# Shaping a minibinder against a transposase helical surface

A helical surface that mixes hydrocarbon side chains with charged and hydroxyl groups poses a chemical problem: a binder has to cover the greasy parts without stranding polar groups away from water. Here that surface belonged to a transposase IS116/IS110/IS902 C-terminal domain-containing protein from Rhodobacterales, and the binder was a three-helix design of 69 residues.

Target sequence: MLQAAAEPVLRARTVLREEYTVLGNLVRDLARADPICKLMMTMSGVGTVVALTVRSAIDDPGRFRSSKDVGPWVGLTPRRNQSGEKDVVGSITKAGDVALRVALFQAATVMLSRGKNNWLTAWALRVAQRRGKKRATVALARRIGVVLHRMWVDETEFCYTRAASTGAKKV

Starting binder: MSLDEFLEEMGRGDPNDPEDIARRQRAIHRFLREKHGIDVSDPPIPDLFTPEELRGFHFLFNLIRRMRQ

All structures and changes in binding were predicted by computer, and none was measured. Each mutant carried two substitutions in the binder and was compared with the parent sequence, meaning the best design up to that point.

## Helix 3 and the segments before it

The first mutant combined G37P, at a loop position with no lasting target contact, and F57L, where a helix 3 phenylalanine had rested against target Y20. It ranked worse. The complex could not be modelled reliably, so contacts offered no explanation, although a stiffened loop or a missing ring might have contributed.

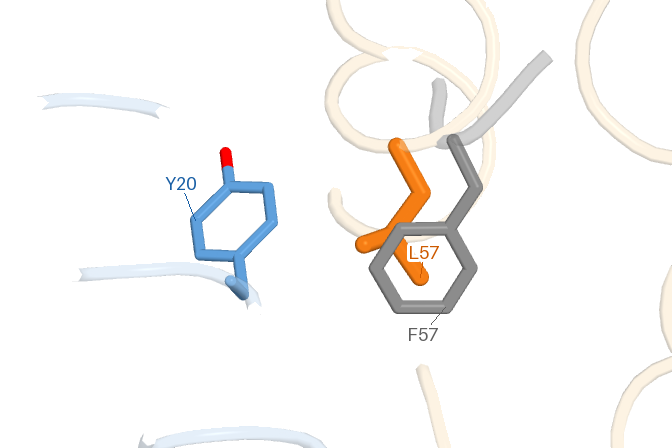
F57L beside target Y20, with the old side chain in gray, the new one in orange and the target residue in blue. These views use one predicted model apiece and draw its polar contacts as dashes; the text follows the consensus of the predictions, so the two can differ.

F57V altered the same neighbor of Y20, while R66M replaced an arginine that lay against target S56 and hydrogen-bonded to its backbone. Predicted affinity fell. The binder's placement was uncertain, but valine has no ring and a methionine side chain cannot donate that bond, so either change could have been responsible.

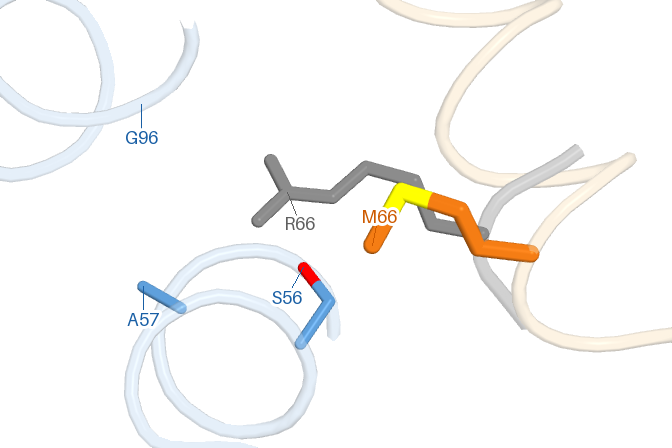
R66M with target S56, A57 and G96.

Next came D39Y, at a loop residue that grazed target P8, and L63N, at a helix 3 leucine resting on target L52. This mutant ranked below the parent sequence and yielded no trustworthy arrangement of the chains. A polar amide facing a leucine was one plausible cost.

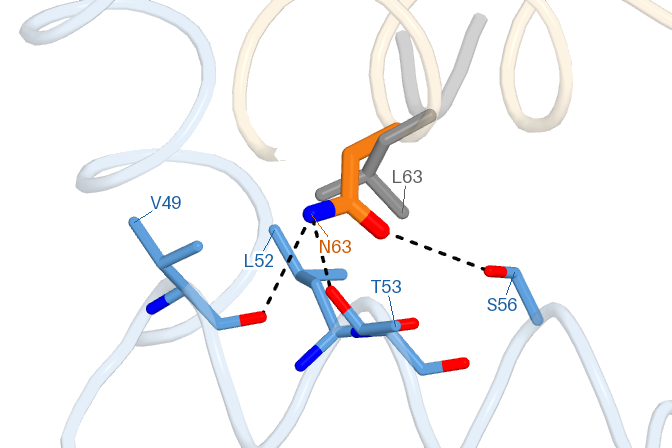
L63N among target V49, L52, T53 and S56.

F31N removed a helix 2 ring from beside target E19, and L60A shortened a helix 3 leucine that met target Y20, L23 and V27. The pair lowered predicted affinity. No dependable geometry emerged, though alanine was probably too small to fill the leucine's place.

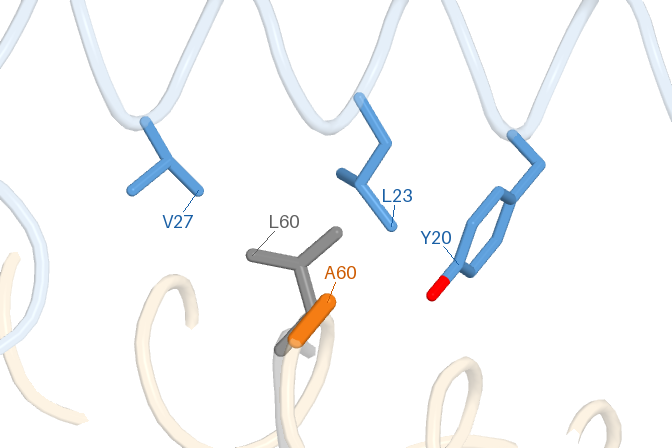
L60A facing target Y20, L23 and V27.

Two phenylalanines changed in the next mutant: F49L in the loop against target L16, and F59H on helix 3 against target A99. It ranked far better and became the parent sequence. Binder L49 still met L16, while H59 kept A99 and also lay against target T53, forming a hydrogen bond with it. Histidine may have suited this spot by offering a flat ring with a polar partner for the hydroxyl, but neither substitution was tested alone. Contacts also shifted elsewhere, with binder F57 reaching target E19 and L23 as binder F61 drew away from L23.

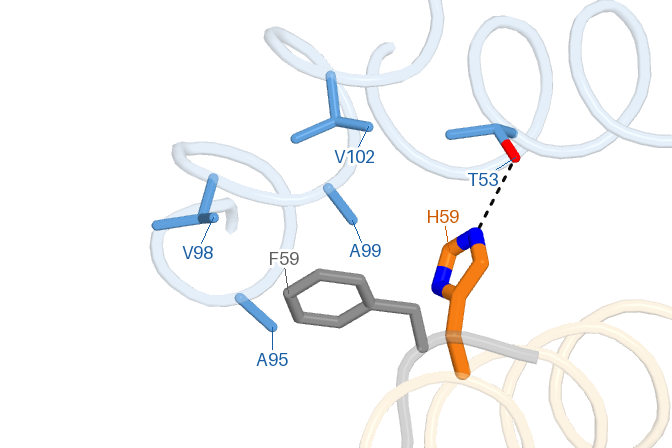
F59H with target T53, A95, V98 and A99.

On helix 3, G56M enlarged a glycine that only skimmed target Y20, and L60N replaced the leucine now surrounded by target Y20, L23, V27 and V49. Predicted affinity fell sharply. Binder M56 settled against Y20, but N60 retained only V27. Together with the L60A mutant, this suggested that position 60 needed a sizeable nonpolar side chain.

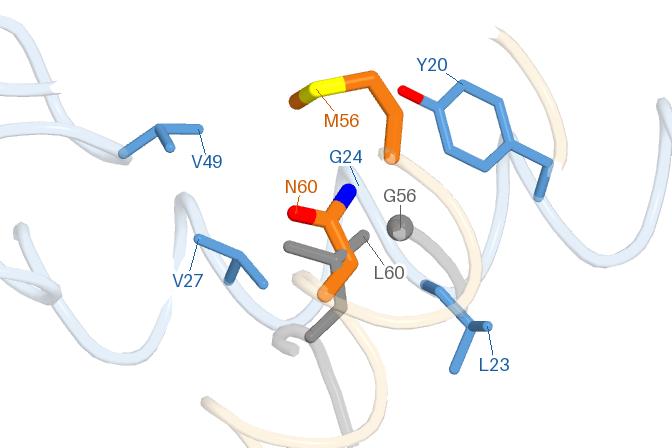
L60N and G56M near target Y20, L23, V27 and V49.

## The long loop and its flanking helices

L48I changed a loop leucine that touched target A12 and hydrogen-bonded through its backbone to target R13, while R66K changed the arginine bonded to target S56. The mutant ranked better, and both substitutions were carried forward. Binder I48 kept the backbone bond and leaned on target L16, and K66 lay against S56, bonding to its backbone. Either side chain might have fitted more comfortably, but the contacts did not clearly explain the gain, especially as binder F31 and L63 lost contact with target E19 and V27, respectively.

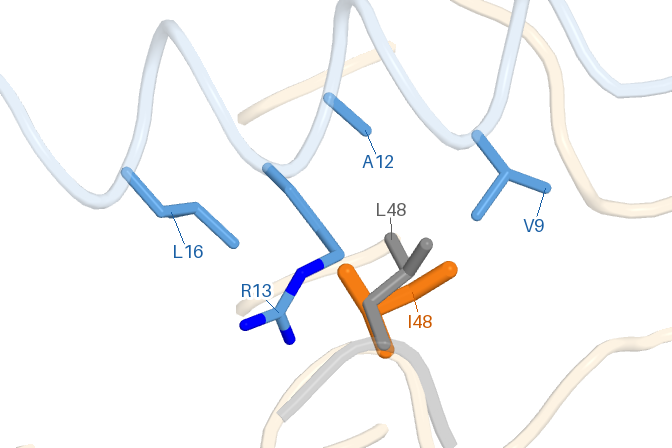
L48I beside target V9, A12, R13 and L16.

Binder I38 sat in the loop against target P8, R11 and A12, and binder M67 reached from the end of helix 3 to target L30, L52 and R55. With I38Y and M67I, the design ranked far worse. Y38 held only A12 and I67 no longer reached R55, although binder I48 gained contact with target R13. The tyrosine may have been the wrong shape and the branched isoleucine too short.

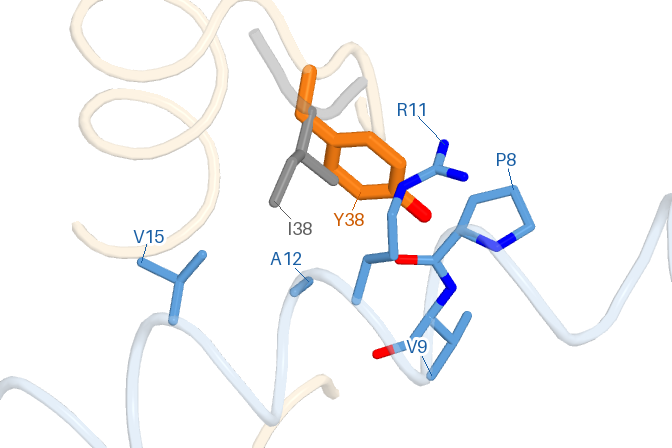
I38Y with target P8, R11, A12 and V15.

I38W put a larger ring at that same loop position, accompanied by F31E, where the phenylalanine now only brushed target V15 and L16. A large drop in predicted affinity followed. W38 preserved the contacts with target P8, R11 and A12, whereas E31 found no stable partner. On binder helix 1, L3, F6 and L7 all lost target contacts, while F57 and F61 gained some on helix 3. The bulky ring may have shifted the binder, or the new carboxylate may have been unwelcome near target E19.

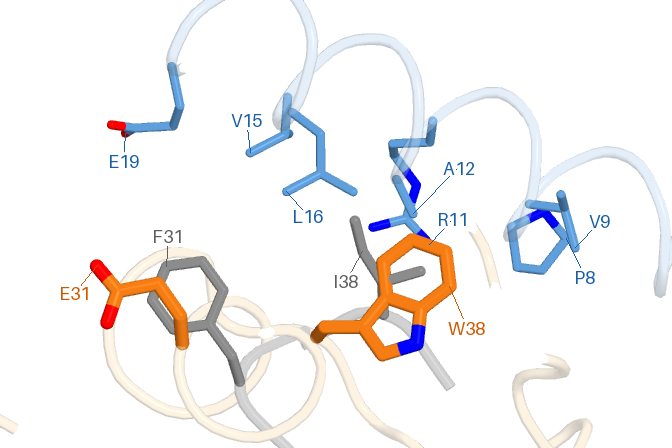
I38W and F31E near target P8, R11, A12, V15, L16 and E19.

## Around target R13 and Y20

G56M, at the glycine skimming target Y20, was then paired with F57L, at the ring spanning target E19, Y20 and L23. This combination ranked far below the parent sequence. M56 again met Y20, but L57 kept only L23. Leucine probably could not cover the breadth of the ring, though G56M, present in both this mutant and the L60N one, might have carried its own cost.

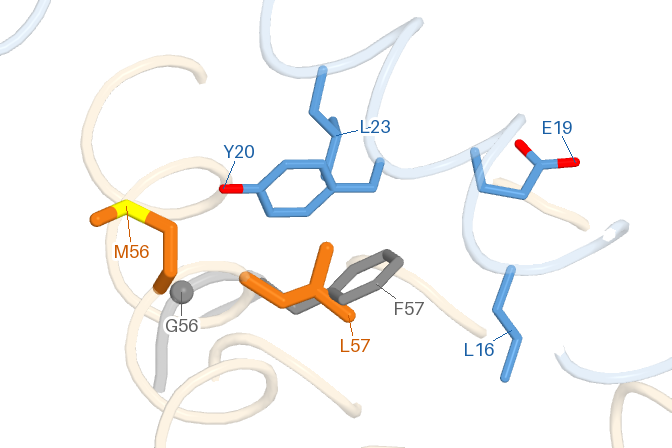
F57L and G56M with target L16, E19, Y20 and L23.

I48V trimmed the loop residue that touched target L16 and bonded to R13, and E53R reversed the charge of a helix 3 glutamate salt-bridged to that same arginine. Predicted affinity fell steeply. V48 touched R13 and L16 without the backbone bond, and R53 lay close to target R17. Contacts shifted along helices 1 and 2 as well. Exchanging attraction for repulsion was the likeliest cause, although the valine's share could not be separated.

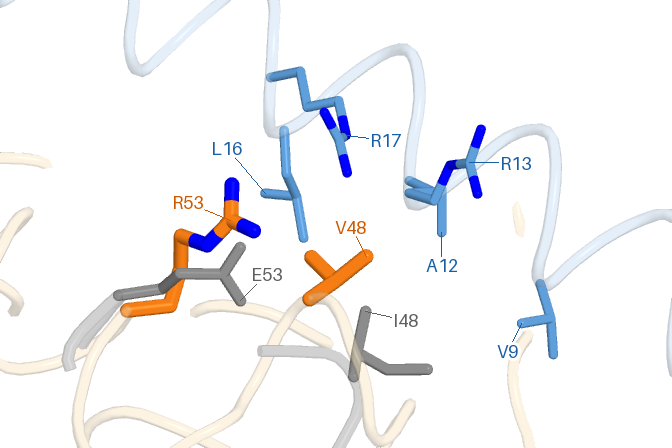
I48V and E53R beside target R13, L16 and R17.

Another mutant joined G37Y, at the loop glycine with no regular partner, to F57I, at the ring lying across target E19, Y20 and L23. It ranked far worse. Y37 reached target R11 and V15, but binder H36, I38 and V40 lost their respective contacts with target V15, R11 and P8, and I57 kept only Y20. The tyrosine seemed to displace its neighbors, and once more an aliphatic residue appeared a poor replacement for F57.

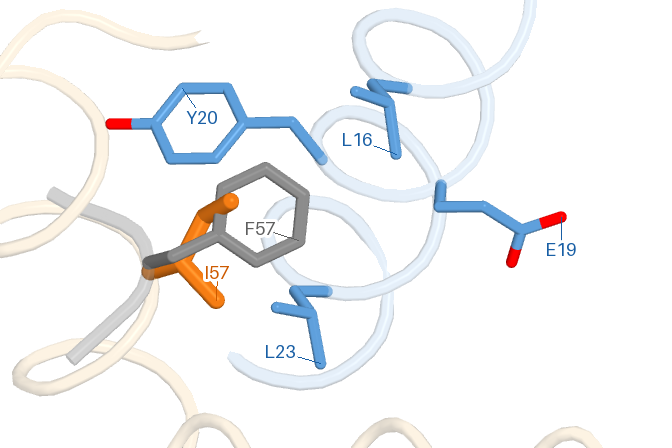
F57I facing target L16, E19, Y20 and L23.

## Around target L23, V9 and L52

L7I changed a helix 1 leucine resting on target L23, and F61S changed a helix 3 phenylalanine that only grazed the same residue. Predicted affinity rose, making this the new parent sequence. I7 still rested on L23, and S61 remained marginal. The new interactions appeared on binder helix 2, where F31 lay against target E19, K35 formed a salt bridge to it and H36 a hydrogen bond. Meanwhile binder L3 left E19, and F6 and I48 left target L16. The gain may therefore have been indirect, arising from a resettling of the helices.

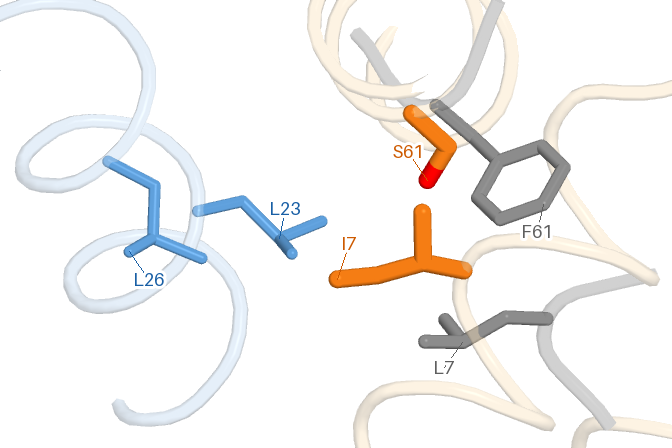
L7I and F61S with target L23 and L26.

P15E replaced a loop proline lying against target A95, while I48L restored leucine where isoleucine touched target V9 and bonded to R13. The ranking was essentially unchanged, and the parent sequence was kept. E15 only brushed target V98, and L48 lost V9 but retained the backbone bond. Unless opposing effects cancelled, the lost contacts mattered little.

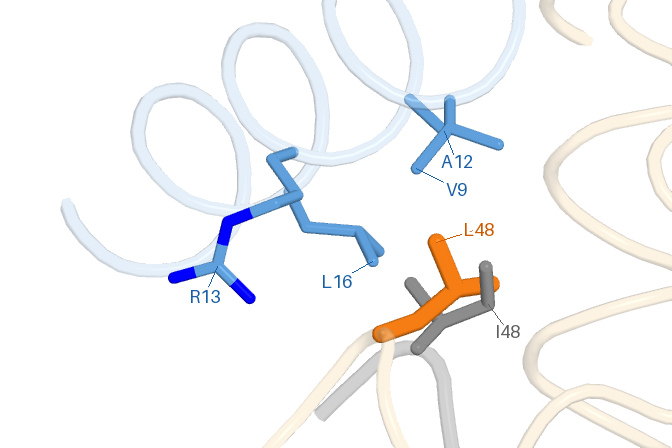
I48L among target V9, A12, R13 and L16.

In the long loop, I45R and L49M altered residues that touched target V9 and L16, respectively. Predicted affinity stayed about level, and neither substitution was retained. Each new side chain kept its predecessor's partner. Methionine and the hydrocarbon stem of arginine could presumably supply similar nonpolar contact.

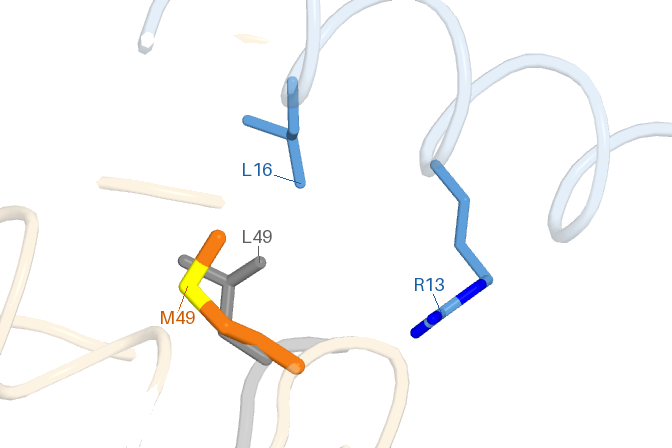
L49M beside target R13 and L16.

V40K put a charge on a loop position touching target P8, and L63A shortened the helix 3 leucine against target V27 and L52. The mutant ranked worse. K40 had no lasting contact, and A63 kept only L52. Binder H59 also lost its hold on target T53, including the hydrogen bond, and M67 left target L30, although I48 regained target L16. Consistent with the L63N mutant, leucine at 63 may have helped to seat this stretch of helix 3.

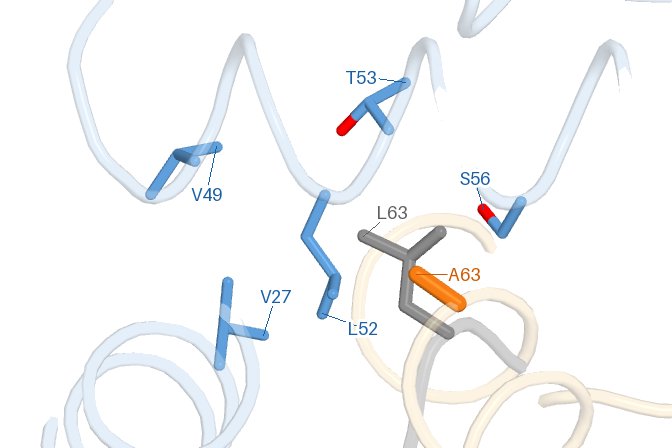
L63A with target V27, V49, L52, T53 and S56.

## The interface as a whole

The best design carried L7I, L48I, F49L, F59H, F61S and R66K. It ranked far better than the start, and its interface was predicted with confidence.

Final binder: MSLDEFIEEMGRGDPNDPEDIARRQRAIHRFLREKHGIDVSDPPIPDILTPEELRGFHHLSNLIRKMRQ

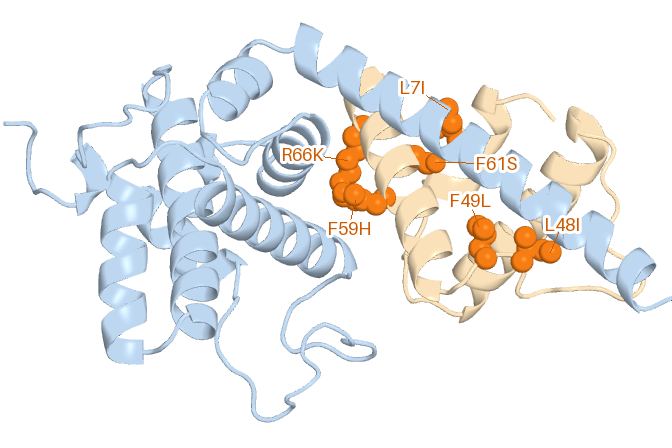
The final complex, with the target in pale blue, the binder in pale orange and side chains that differ from the start as orange spheres.

Because substitutions came in pairs, the preferences of single positions remained inferences. The predictions favored a broad nonpolar face on binder helix 3: an aromatic F57 over target L16, Y20 and L23, leucines at 60 and 63 around target V27, and a long, flexible M67 reaching target L30 and R55. Binder I64, never varied, completed that face. In the long loop, they favored a compact hydrophobic residue at 38 and either isoleucine or leucine at 48, with its backbone bonded to target R13. Binder positions 15, 45 and 49 were more tolerant, and 61 needed no ring.

Around this core, the favored design matched polar groups, pairing binder H59 with target T53, binder E53 with target R13, and binder K35 and H36 with target E19. Lysine was acceptable at 66, although its bond to target S56 did not persist in the final model. The changes to avoid, by these predictions, were small or polar residues at 60 and 63, loss of the ring at 31 or 57, bulky aromatics at 37 or 38, and a positive charge at 53 beside the target's arginines.